A binder for this site on a SnoaL-like polyketide cyclase from Halomonas faces two kinds of chemistry at once. Strands and helices present aromatic and aliphatic side chains, while charged groups, many of them acidic, lie close by. Our binder is a nanobody that meets this surface with all three of its CDR loops. Every structure and outcome here is computed, not measured in an assay.

Target: MHSENSSFDLYHPGATVNIPGGDSINGHGDIDRFCLGYLASFPDADFRVEHLIINRDPGQPVRLAMRWTMRATHGGWGHFGAPTGAPFYIMGLSHAHMVDGRVTQEWITVDEVAVWKQLLAHEVARDA

Starting nanobody: QVQLQESGGGLVQAGGSLRLSCAASGTTISNRPMGWYRQAPGKERELVASIAIDDYTNYADSVKGRFTISRDNAKNTVYLQMNSLKPEDTAVYYCAVLRFFGLLGRGLVAYWGQGTQVTVSS

The predicted pose of the binder on its target:
């Protein structure tokens, strides 16, 4: 399928995203691969920005701080292994810089411990 | 629940103007990139205009200079001012909340409106 017009793209092609674990990734390909680990595990994910603070200081990029949530079912093979059917809820935080409508830098934390805790609790309840 | 309600469509003569409105509920549009898409009969839905969180605007080449996207944060409403309308602008126009944050991918629409018909007669 071919699109004749530009798609909206959240990230600048040269964007840097600092991901959980102290690593960073750069550019659309790396960002897509990072996101795929979550999308493959959670194809029904409902991602919401719950609160956003915006700094619009003159002479600076727009700076964003946000709290977000994700509700999902562990329904696919991905970052968290074989699908378990577990419903779960996680929270995360991001700080981002935006220039010309696109993110140029981001720092993201994802509460992956909460994911593992919920998967394990689901497995224990199912075996009981 | 995020809901987007478009209004302002209708029949207009070539060369005329319309202003589309998209009232949002269940979300605050000042914190979201917003877009207008259109779909003409037999064609794919295409992005017409977008407004980013930092208020940067973008337009399809076919509408640049004729269309203006804007928002009124107090009314939680986004607008598309369409001037110098042409028959080829005839389409269903959709308001969209664009995915602001990329954990689930980039460049995706998070929520669609129901659409409003714009018909431009010669």
């Amino acid at each position: 399928m071919h699109s004749e017009n530009s798609s909206f793209d959240l990230y600048h092609p040269g964007a840097t995203v600092n991901i959980p674990g102290g690593d960073s990734i750069n550019g659309h390909g790396d960002i897509d691969r990072f996101c795929l680990g979550y999308l493959a595990s959670f194809p029904d994910a409902d991602f919401r920005v719950e609160h956003l603070i915006i700094n619009r200081d003159p002479g600076q990029p727009v700076r964003l701080a946000m709290r977000w949530t994700m509700r999902a079912t562990h329904g696919g093979w991905g970052h968290f292994g074989a699908p378990t059917g577990a419903p779960f809820y996680i929270m995360g935080l991001s700080h981002a810089h935006m220039v010309d409508g696109r993110v140029t830098q981001e720092w993201i934390t994802v509460d992956e411990v909460a994911v593992w805790k919920q998967l394990l609790a689901h497995e224990v309840a199912r075996d009981a | 629940q995020v809901q987007l309600q478009e209004s302002g469509g209708g029949l207009v003569q070539a060369g005329g103007s319309l202003r589309l409105s998209c009232a949002a509920s269940g979300t605050t549009i000042s914190n979201r990139p917003m877009g207008w898409y259109r779909q003409a009969p037999g064609k794919e839905r295409e992005l017409v205009a977008s407004i980013a969180i930092d208020d940067y605007t973008n337009y399809a080449d076919s509408v640049k200079g004729r269309f203006t996207i804007s928002r009124d944060n107090a009314k939680n409403t986004v607008y598309l001012q369409m001037n110098s309308l042409k028959p080829e602008d005839t389409a269903v126009y959709y308001c969209a909340v664009l995915r602001f944050f990329g954990l689930l991918g980039r460049g995706l629409v998070a929520y669609w409106g129901q659409g409003t018909q714009v018909t431009v007669s010669s």

Numbering runs sequentially along each chain, not by an antibody scheme. Each mutant is built from and compared with the working design, the best nanobody so far, and only improvements are kept.

## Mutant 1: F101Y

F101Y adds a hydroxyl to a CDR3 ring lying among target F47, M66, W68, S94, E106 and I108. The predicted result is a loss in affinity. The tyrosine hydrogen bonds to S94 but leaves W68 and I108, and that bond probably cannot repay the lost packing.

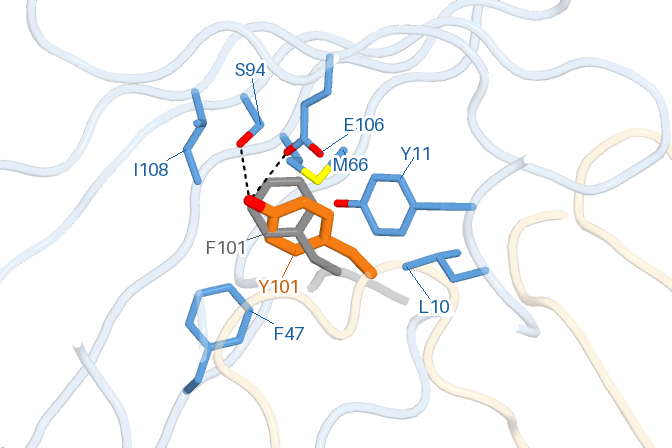
F101Y near target F47, M66 and S94, with the old side chain gray, the new one orange and target residues blue. Each close-up shows one of several predicted models, with close polar atoms joined by dashes; the discussion ignores those that don't recur across predictions.

## Mutant 2: F100N

Let's talk about F100N, at the neighboring ring, which rests on target L64 and M66. It is predicted to hurt binding. Asparagine only grazes target L10 and V49, and binder F101 changes partners. The ring likely supplies hydrophobic contact and helps position its neighbor.

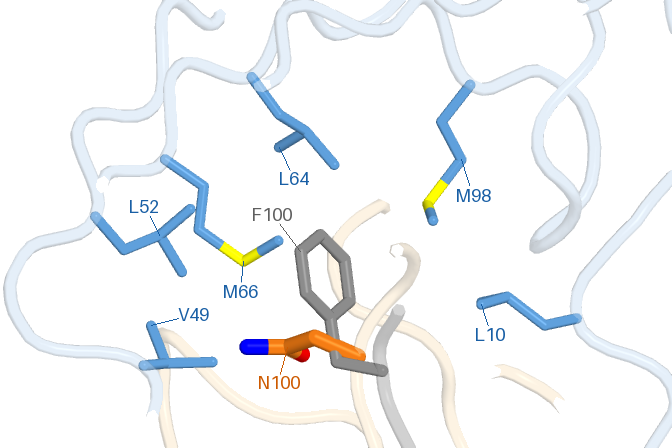
F100N with target L10, V49, L64 and M66.

## Mutant 3: S30I

Binder S30, in CDR1, has no consistent contact with the target. Introducing S30I should, by prediction, leave binding intact. Isoleucine finds no partner either, so its extra hydrophobic surface seems to go unused.

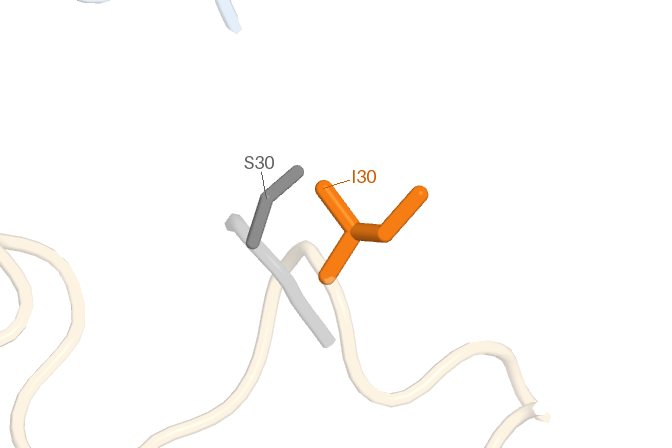
S30I, with no target residue close enough to draw.

## Mutant 4: D55L/L104R

In CDR2, D55 forms a salt bridge with target R56, while in CDR3, L104 touches target L39, A45 and F47. D55L/L104R is expected to weaken binding. The mutant cannot be placed reliably on the target. Losing the salt bridge, putting a charge among nonpolar groups, or both could be responsible.

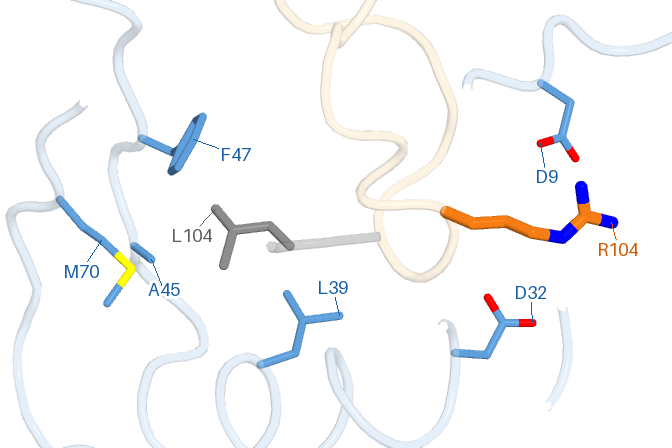
L104R laid onto the earlier pose, near target L39, A45 and F47.

## Mutant 5: G102M

Binder G102, in CDR3, only brushes target L10, Y11 and C35. Applied to the working design, G102M is modelled as binding-neutral. Methionine reaches target Y11, V17, F34, E106 and I108, but binder F101 loses target S94 and E106, so gains and losses may cancel.

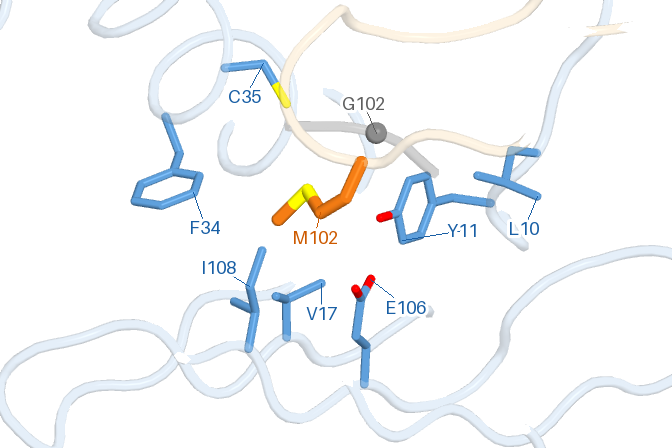
G102M among target Y11, V17, F34, E106 and I108.

## Mutant 6: R106L

R106L removes a CDR3 arginine that forms salt bridges with target D9 and D32, hydrogen bonds to H28 and lies against Y11. The computed result is lower affinity. No dependable pose emerges, plausibly because leucine can replace none of those polar interactions.

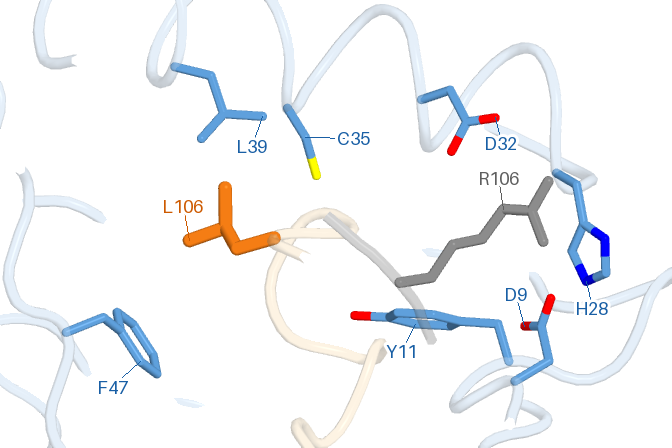
R106L laid onto the earlier pose, near target D9, H28 and D32.

## Mutant 7: L104A

Consider L104A, which shortens the leucine resting on target L39, A45 and F47. It doesn't appreciably change predicted binding. Alanine just skims L39, and binder F101 shifts its contacts. The leucine's bulk appears dispensable, though that does not tell us whether arginine alone would be tolerated.

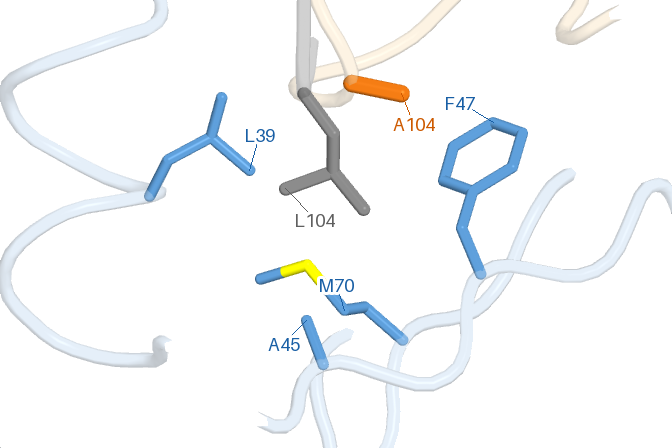
L104A with target L39, A45, F47 and M70.

## Mutant 8: R99Y

Binder R99, in CDR3, makes glancing contact with target F8, L10 and F47. Introducing R99Y is predicted to preserve binding. Tyrosine merely grazes L10, suggesting that neither side chain contributes much.

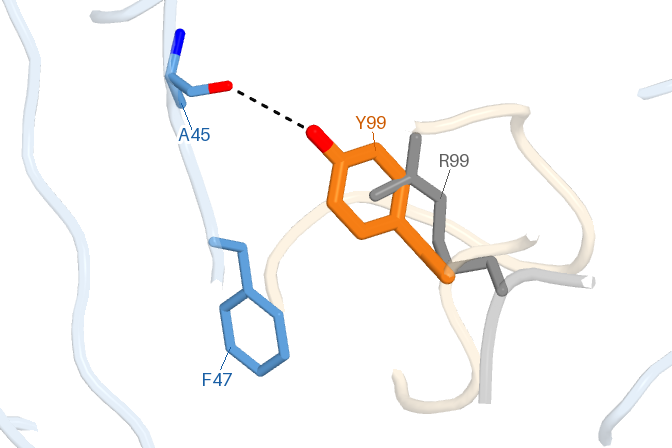
R99Y near target A45 and F47.

## Mutant 9: N31Y

Binder N31, in CDR1, leans on target L52. N31Y is expected to improve binding, and it joins the working design. Tyrosine spans target V49, H51 and L52, while binder D54 gains a backbone hydrogen bond to target R56. The broad ring probably helps by covering more of the strand.

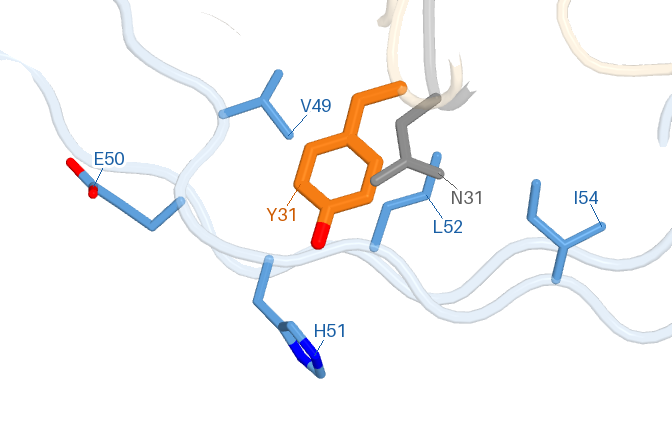
N31Y beside target V49, H51 and L52.

## Mutant 10: D54N/G105L

In CDR2, D54 touches target V62 and M98 and hydrogen bonds with R56 and the G101 backbone. In CDR3, G105 brushes target C35. Applied to the working design, D54N/G105L strongly disfavors predicted binding. No trustworthy pose remains. The lost charge or crowding at the former glycine could be responsible, but the two cannot be separated.

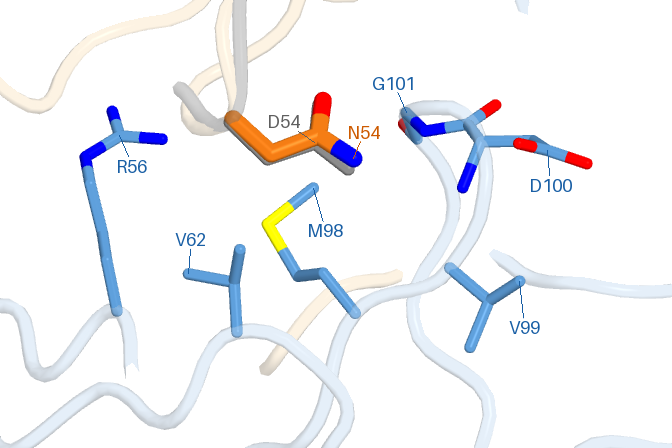
D54N laid onto the earlier pose, near target R56, V62, M98 and G101.

## Mutant 11: A110Q

A110Q lengthens a CDR3 residue with no lasting target contact. The prediction is a gain in affinity, so the substitution is kept. Glutamine hydrogen bonds to target D46 and the backbone of F47, apparently supplying the reach and polar groups that alanine lacks.

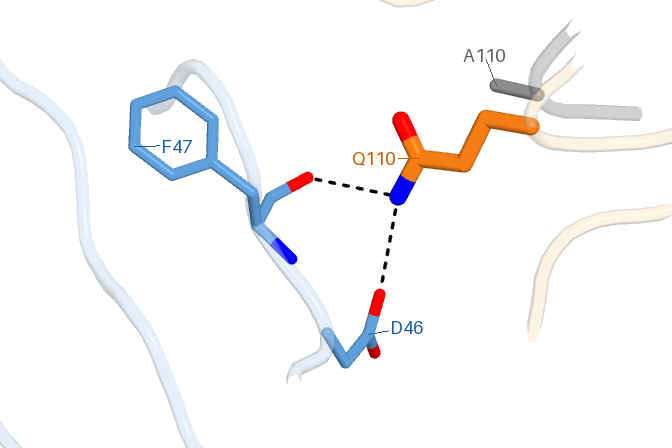
A110Q with target D46 and F47.

## Mutant 12: Y56H

Now take Y56H, at a CDR2 ring lying against target loop residues D100 and G101. It leaves modelled binding about the same. Histidine keeps both contacts, so a smaller ring seems sufficient.

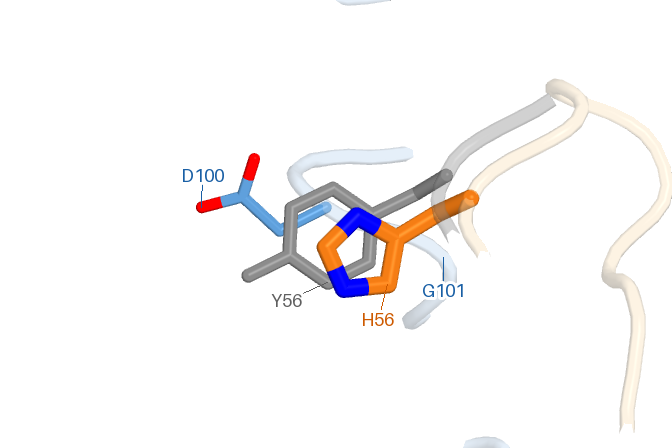
Y56H beside target D100 and G101.

## Mutant 13: L103G

Binder L103, in CDR3, nestles among target F34, Y38, W68, I108 and V110. Introducing L103G is predicted to leave binding intact. Glycine holds none of those contacts. Binder L104 moves onto target Y38 and may compensate a little, but the contacts do not fully explain this tolerance.

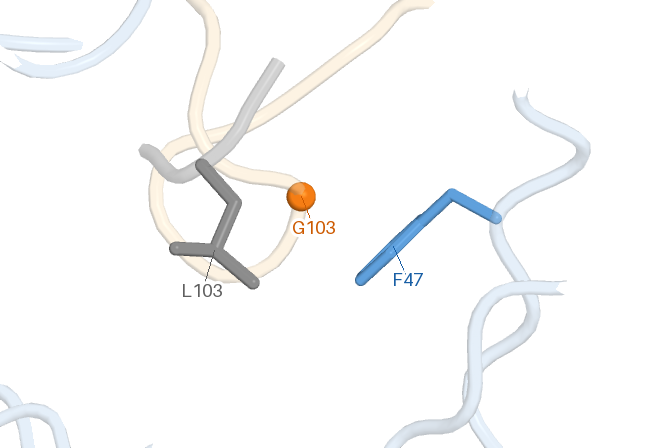
L103G near target F47, with the old binder laid onto the new pose.

## Mutant 14: F100L/Q110L

Binder F100 now touches target L10, L64, M66 and V103, and binder Q110 hydrogen bonds to target D46 and F47. F100L/Q110L is expected to weaken binding greatly. The leucine at 100 makes only faint contact, and the one at 110 has no steady partner. Binder Y31 also loses target V49 and H51, and binder R71 nears the like-charged target R56. Either substitution could drive the loss.

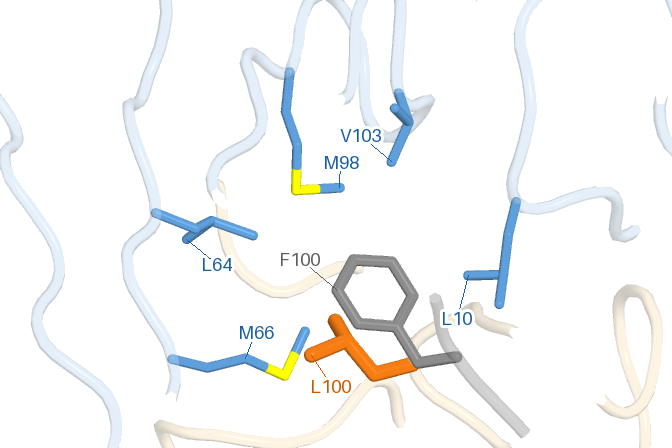
F100L among target L10, L64, M66 and V103.

## Mutant 15: F101E

Binder F101 currently contacts target L64, M66, S94, A96 and E106. Applied to the working design, F101E is computed to disfavor binding. Glutamate touches only target F47. As with tyrosine, added polarity seems to suit this largely nonpolar pocket poorly, and target E106 may also repel the acid.

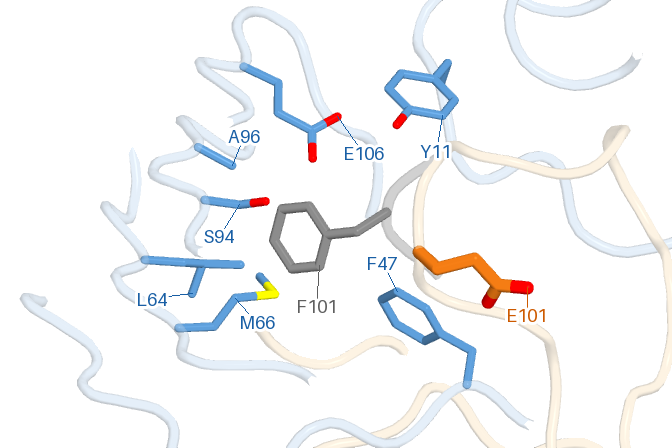
F101E with target F47, L64, M66 and E106.

## Mutant 16: Y31Q

Y31Q replaces the CDR1 ring lying across target V49, E50, H51 and L52. The prediction is a loss in affinity. Glutamine retains only L52, like the original asparagine, and backbone hydrogen bonds to target R48 and R56 disappear elsewhere. Neither amide appears able to cover the strand as the ring does.

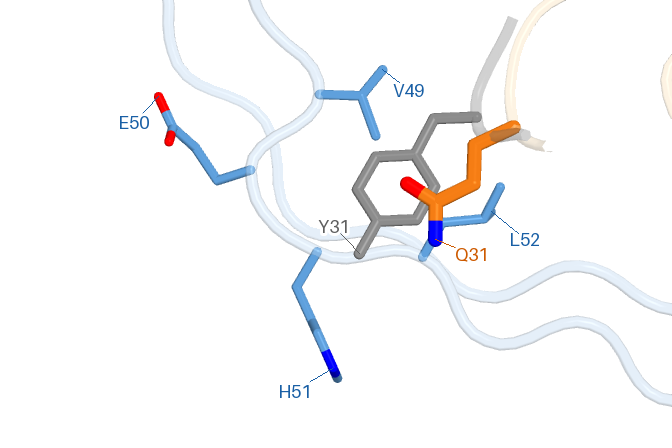
Y31Q beside target V49, E50, H51 and L52.

## Mutant 17: N58R/L98Y

Let's look at N58R/L98Y. In CDR2, N58 has no regular partner, and in CDR3, L98 rests on target F8. The pair is predicted to help binding, and both are kept. Arginine forms a salt bridge with target E4, hydrogen bonds to the D100 backbone and lies against R102 despite their like charges. Tyrosine stays on F8. The new polar contacts are a plausible cause, but neither substitution is tested alone.

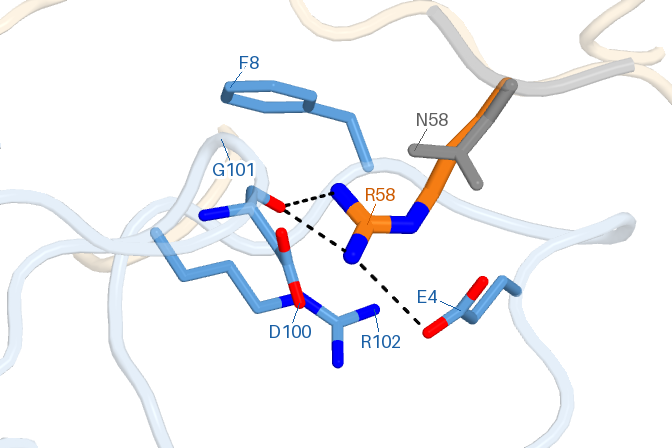
N58R with target E4, D100 and R102.

## Mutant 18: G107R

Binder G107, in CDR3, lightly touches target F8. Introducing G107R is expected to leave binding as it is. Arginine lies against target D9 without forming a salt bridge, which may be why the added charge brings no clear benefit.

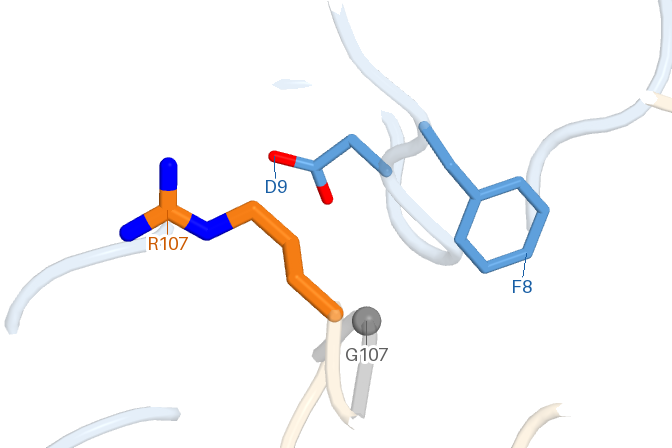
G107R near target F8 and D9.

## What this target wants

The best design carries N31Y/N58R/L98Y/A110Q. It is predicted to bind far better than the starting nanobody, with a confidently modelled interface.

Final nanobody: QVQLQESGGGLVQAGGSLRLSCAASGTTISYRPMGWYRQAPGKERELVASIAIDDYTRYADSVKGRFTISRDNAKNTVYLQMNSLKPEDTAVYYCAVYRFFGLLGRGLVQYWGQGTQVTVSS

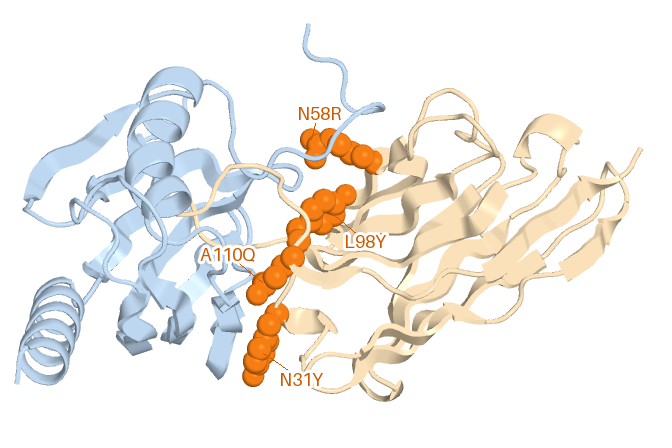
The final complex, with the target pale blue, the binder pale orange and side chains that differ from the start as orange spheres.

The predictions favor phenylalanines at binder positions 100 and 101, against the hydrophobic strand surface around target L64, M66 and W68. They also favor arginine at binder 106, paired with target D9 and D32. Around these anchors, they prefer an aromatic ring at 31 to cover target V49, H51 and L52, glutamine at 110 to hydrogen bond with target D46 and F47, and arginine at 58 together with tyrosine at 98.

Binder D54 and D55 are sensible to retain, although they are changed only in double mutants. Positions 30, 56, 99, 102, 103, 104 and 107 each tolerate a substitution without gaining from it, so more contact does not guarantee better predicted binding. The changes to avoid are polar side chains at 100 or 101, an amide in place of the ring at 31, and a hydrophobic residue in place of the arginine at 106.